Q: A proline in a helical stretch marks this site on nicotinate-nucleotide adenylyltransferase from Flavobacteriaceae, and the binder is a nanobody.

The target sequence is: MKKSLICLALIGFINFSFSQIHQNNFDNYQLATVVINSPNYSYLQKVQDINTPVRVKKLENEVARYDIKTDPIYDLGFEENYKVIFEETKSKIVVTYDKHGSILTSFEKFEDVRLPKEVYASIANNYPGWAIVNDTYLVKYYQDKEKVHKIYKIEIAKDGTSKNLRINANGLLK

The starting nanobody is: DVQLQASGGGSVQAGGSLRLSCVASQNLSINTIRGWYRQVPGSQRERVALIYENYQRYAGSVEGRFTISRDNAKNSIYLQMNNLKPEDSAVYYCRAFSRGDYWGQGTQVTVSS

Structure prediction before any mutation:
């Protein structure tokens, strides 16, 4: 369903066809509102951008939706923090939640992700004839920091020689 | 998907011991396994033992008699049950919590007087 603003649908409702406009837009707006109003919306806003691979977004969304109070570890009664690990093939996020469910830190590692166009271009321009062998996308998030650290670690190879590169999403070699 | 296989149940006389095992599939991180629950027919599942990192917690009715443990190499958790009582008779389930709530198949424990 498309995510759309209910305010626009209500304006259209005033004119003539309330029920059809309400149904299509209202359900989508309610789902979007829940995500936006979660205590971890700020996490998603900081870790996700136009270049974030779909596989990464899917797992980060699970991290943001996670409700510590429904996890049996909550019964252990830790006073401050709960460490939770989200792991699947070639993807791992280690998250620390406070007792209210807010994300304090997130350390993320994803292997074999689709690279941003600028990263491909940077490699092609600076290392003509080199092939990409593998990649690892790393994210470090801290709730109390404005900037999120995001880096691509990429192995390239040519004629039996290999190099390891660190490149941000804009193609800047580090 | 997540697969948990519980085993080790059986029949023993009161005062006896049993050791339950729960093996998780290779794609399941051992850190998602939460522990053991039990259920008597007609009742809700009740918590028996939790494990997380280096922490354990037990239901009061089993504290001092049951010990939960983990073996990372075998992707398994265990429940050592000593000094069993008829009240411990139930189907025992292991539980994981990851992208949802997952339960193993139960293993029956029957303690006779």

How should I read the results?

A: All structures and outcomes are computed, with no experimental check. Numbering is sequential along each chain, not by an antibody scheme. Substitutions are always in the binder, and the residues they contact are the target's. The site combines P72 and its hydrophobic neighbours with a strand running from K83 to E88.

Q: In CDR2, L50 rests on P72 and L76, while R57 touches L76 and hydrogen-bonds to the backbone of D75 and L76. CDR3's R95 touches P72. Could L50V, R57W and R95D boost affinity?

A: No, predicted binding falls sharply. No reliable pose emerges, so contacts cannot explain the loss.

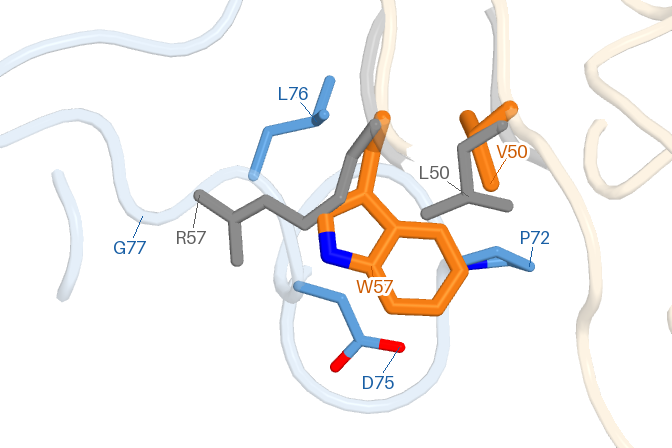
R57W and L50V on the earlier pose near P72, D75 and L76, with old side chains gray, new ones orange and target residues blue. Throughout, dashed lines are the polar contacts of just the one model drawn; the text goes by what most predictions agree on, which may be fewer bonds.

Q: CDR2's Y52 contacts I73, L76 and F78 and hydrogen-bonds to K83's backbone. CDR3's R99 forms salt bridges with E62 and E88. Is a candidate with L50Q, Y52F and R99N better or worse?

A: Far worse, by prediction, with no dependable pose. Losing a hydroxyl and a charge while making position 50 polar could all contribute.

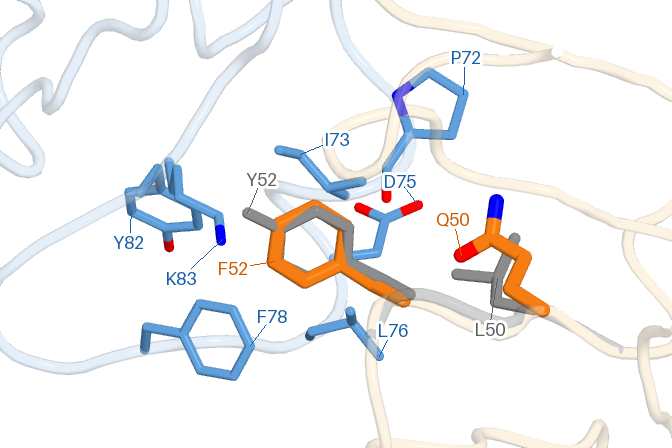
Y52F and L50Q on the earlier pose near P72, I73, L76, F78 and K83.

Q: L50 and R95 both touch P72. How do L50I and R95L affect the favourability of binding?

A: It is predicted to stay about level. I50 keeps L76, L95 only grazes P72, and the binder's R99 nears the target's like-charged R65. Those two P72 contacts seem dispensable, but the starting design stays.

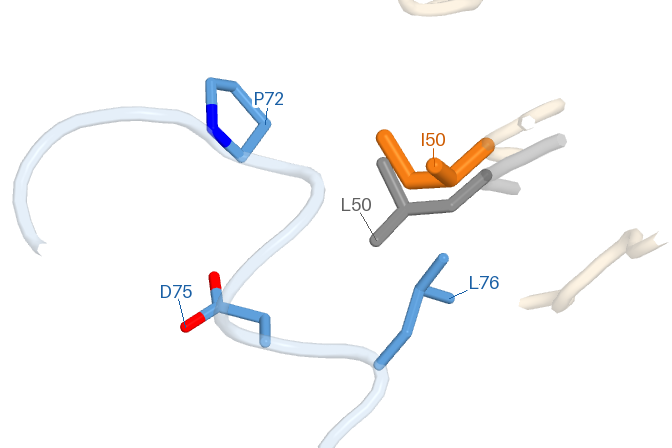
L50I beside P72, D75 and L76.

Q: R57 holds the backbone at D75 and L76, and CDR3's F97 lies against Y66, T70, D71 and P72. Do R57H and F97L improve recognition?

A: No, predicted recognition is far poorer, and the pose is uncertain. Shorter side chains may fail to reach those partners.

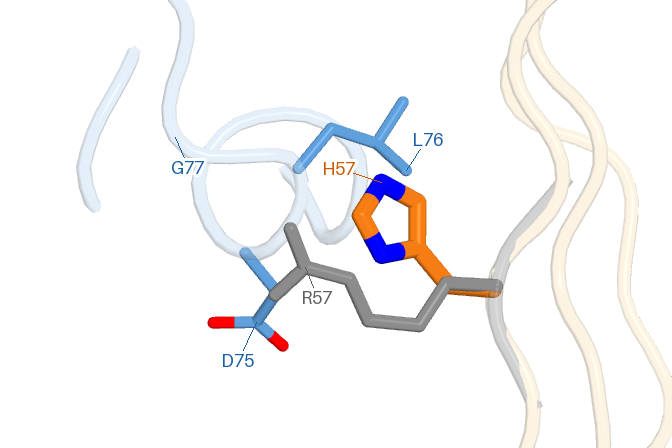
R57H on the earlier pose near D75, L76 and G77.

Q: CDR1's S29 grazes E87. In CDR2, N54 has no lasting contact and Y55 leans on F78. Could S29Y, N54D and Y55G strengthen binding?

A: Yes, the predicted gain is large, making this the best design so far. The pose shifts: Y29 packs against E88, D54 forms a salt bridge with K83, and G55 has no steady partner. The binder's I30 gains Y66 and F86, while its R34 leaves D71 and P72, and N31 stops packing on I85.

Binder residues 29 and 31 now form backbone-to-backbone hydrogen bonds with E87 and I85. This suggests CDR1 pairs with the strand's edge, though no single substitution can take the credit.

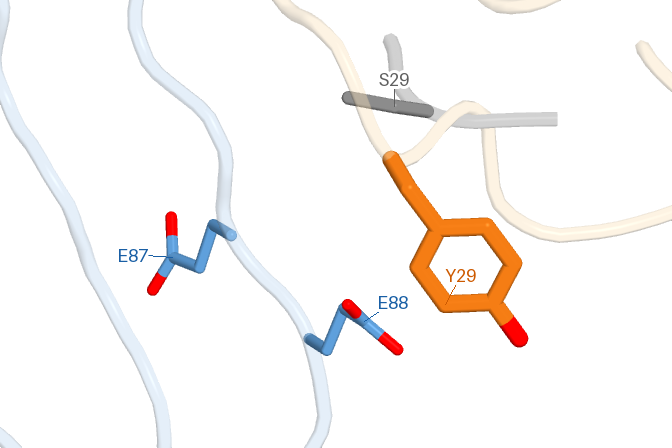
S29Y beside E87 and E88, with the old binder laid onto the new pose.

Q: Y29 now lies along E87 and E88, CDR1's T32 hydrogen-bonds to D71 and touches V84, and R99 pairs with E62 and E88. Would you order Y29R, T32R and R99K over this design?

A: No, predicted binding drops steeply. Both new arginines form salt bridges with E62, and R29 also with E88, but K99 hardly reaches E62. The pose moves, restoring the binder's R34 contacts but losing I30's packing and the backbone bond to I85. The new charge pairs apparently cannot replace that fit.

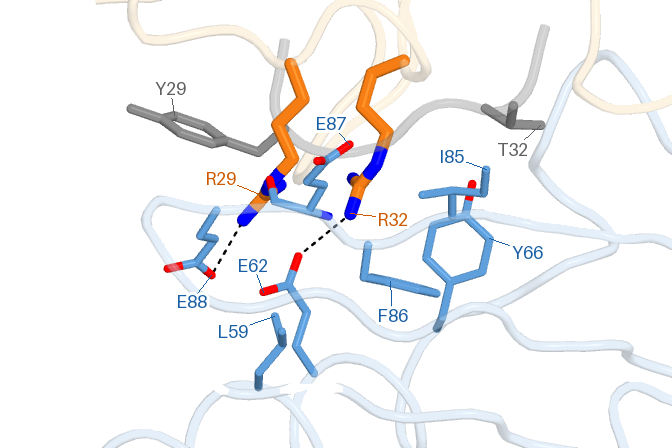
Y29R and T32R near E62, F86, E87 and E88.

Q: CDR1's I33 sits on P72 and I73, and F97 covers Y66, D71 and P72. What do I33M and F97S do to binding?

A: It becomes much less favourable in the prediction. M33 keeps both partners, while S97 hydrogen-bonds to D71 and touches P72 but loses Y66. Serine probably covers this patch less well than a ring.

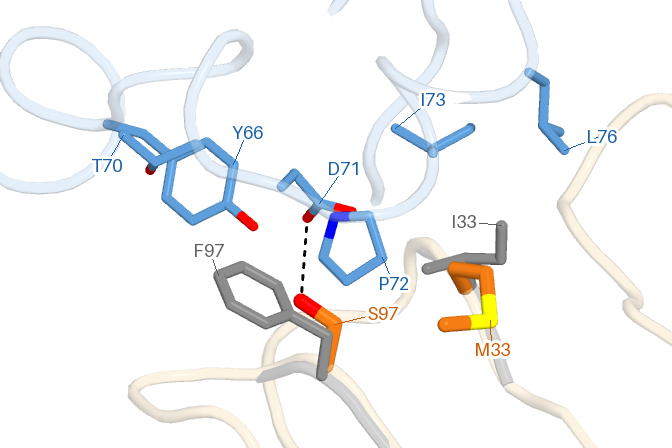
F97S and I33M near Y66, D71, P72 and I73.

Q: In this pose R57 simply rests on L76, with F97 over the proline patch. Do R57V and F97K improve recognition?

A: No, it is predicted to worsen greatly. V57 keeps L76, and K97 touches T70, D71 and P72, hydrogen-bonding to T70. That bond may be poor compensation for lost aromatic packing.

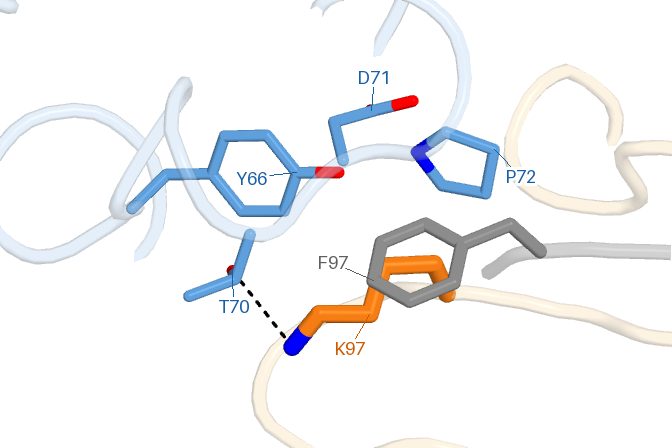
F97K near Y66, T70, D71 and P72.

Q: Y52 spans I73, L76 and F78, and its neighbour E53 lies against K83 and I85. Could Y52K and E53L raise affinity?

A: No, expected affinity is far lower, and no pose is trustworthy. A charged lysine plausibly suits that hydrophobic cluster badly.

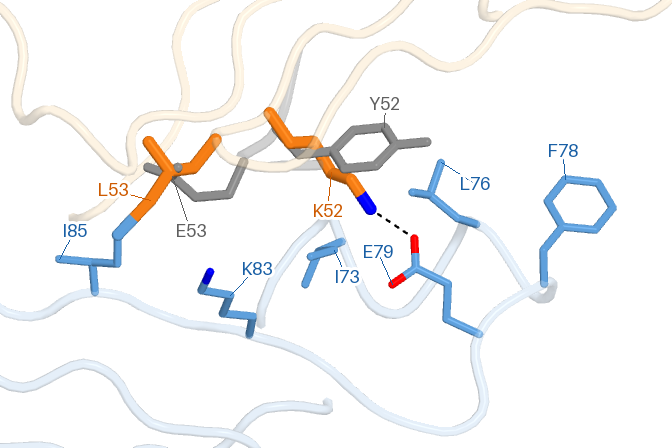
Y52K and E53L near I73, L76, F78, K83 and I85.

Q: Y29 packs against E88 and Y52 against that cluster. Is a candidate with Y29V and Y52V better or worse?

A: Much worse, as modelled. V29 keeps the backbone bond to E87 but loses E88, V52 reaches only I73, and the binder's R57 leaves L76. Valine seems too short to replace the rings.

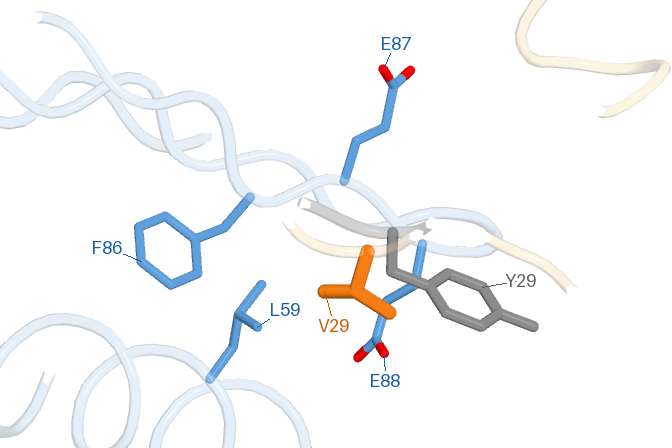
Y29V near F86, E87 and E88.

Q: With R57 on L76 and F97 on Y66, D71 and P72, how do R57Q and F97S affect binding?

A: Predicted favourability is about unchanged, but the pose is different. Q57 touches R114 and Y120 and hydrogen-bonds to L115's backbone, while S97 meets K90. This says little about serine's fit at the proline, and the candidate is not carried forward.

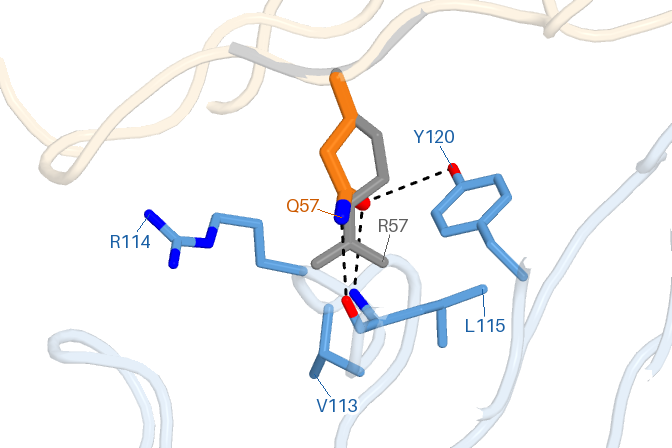
R57Q near R114, L115 and Y120, with the old binder laid onto the new pose.

Q: CDR1's N31 bonds to I85 through its backbone, and E53 touches K83 and I85. Do N31M and E53A improve recognition?

A: Yes, predicted recognition improves, and this becomes the best design so far. M31 and A53 keep those contacts, while the binder's D54 loses its salt bridge to K83. The contacts don't explain the gain, though less polar side chains may sit more comfortably near I85.

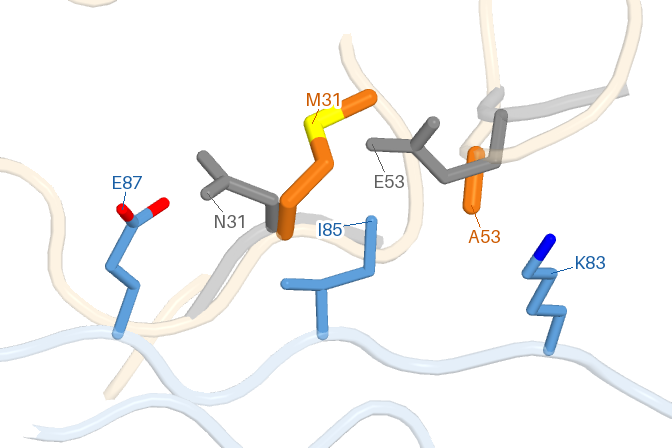
N31M and E53A near K83, I85 and E87.

Q: Y29 still meets E87 and E88, and F97 now touches D71 and P72. Could Y29S and F97L boost binding?

A: No, a large loss is predicted, with no convincing pose. Removing two rings may leave too little packing.

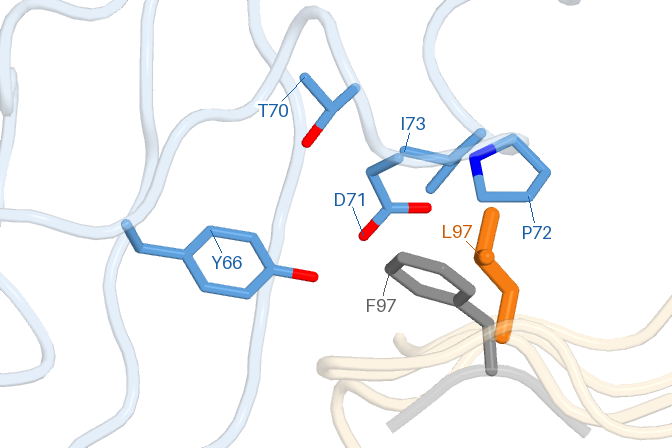
F97L on the earlier pose near D71 and P72.

Q: CDR1's I30 nestles against Y66 and F86. Would I30T, with F97L at the proline, be worth ordering?

A: No, modelled binding is far worse and the placement unreliable. Threonine may be too polar for those aromatic partners, but F97L could also be responsible.

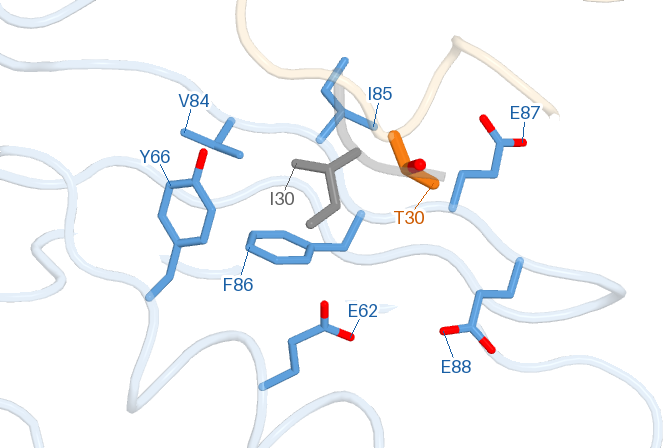
I30T on the earlier pose near Y66 and F86.

Q: D54 still touches K83, and F97 touches D71 and P72. How does binding respond to D54T and F97L?

A: Its predicted favourability falls a long way, again without a settled pose. F97L recurs in such losses, which casts suspicion on it, though it never appears alone.

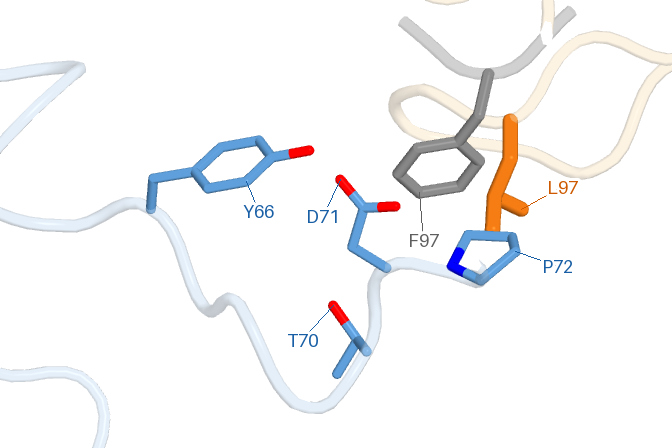
F97L on the earlier pose near Y66, T70, D71 and P72.

Q: With R57 against L76 and F97 against D71 and P72, do R57Y and F97R improve recognition?

A: No, predicted recognition is much weaker. Y57 keeps L76, and R97 touches P72 and hydrogen-bonds to T70. The binder's I30 gains a backbone bond to E87 but leaves Y66, M31 loses its bond to I85, and T32 stops packing on D71. CDR1's pairing with the strand seems to slip.

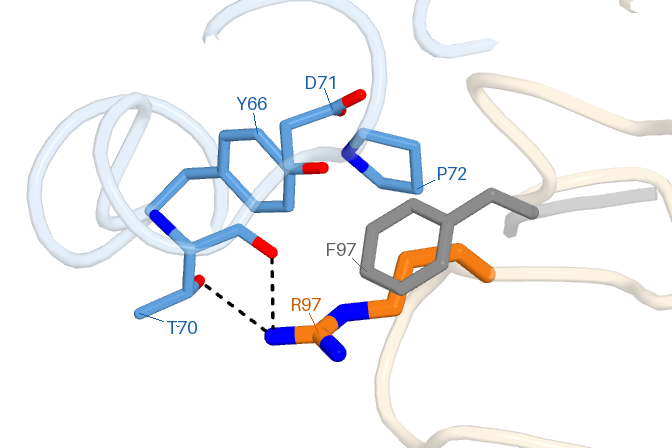
F97R near Y66, T70, D71 and P72.

Q: Which design comes out best overall?

A: The one carrying S29Y, N31M, E53A, N54D and Y55G, predicted to bind far better than the start, with a confidently modelled interface.

Its sequence is: DVQLQASGGGSVQAGGSLRLSCVASQNLYIMTIRGWYRQVPGSQRERVALIYADGQRYAGSVEGRFTISRDNAKNSIYLQMNNLKPEDSAVYYCRAFSRGDYWGQGTQVTVSS

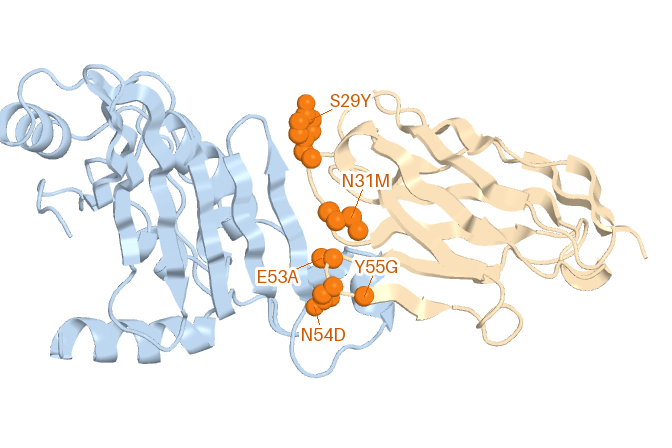
The final complex, with the target pale blue, the binder pale orange and side chains that differ from the start as orange spheres.

Q: What does this target want from a binder?

A: The predictions favour a CDR1 that pairs with the target's strand, through backbone bonds from binder positions 29 and 31 to E87 and I85. Around these, they favour tyrosine at 29 against E88, hydrophobic side chains at 30 for Y66 and F86 and at 33 for P72 and I73, and threonine at 32 for D71.

Elsewhere they favour tyrosine at 52 over I73, L76 and F78, phenylalanine at 97 on P72, and arginine at 99 for E62 and E88. Methionine at 31 with alanine at 53 suits the strand, and 50 and 95 show some tolerance.

They argue against small or charged replacements for the rings at 29, 52 and 97, and against adding salt bridges at the expense of the strand pairing. Since every candidate combines substitutions, each single-position preference remains an inference.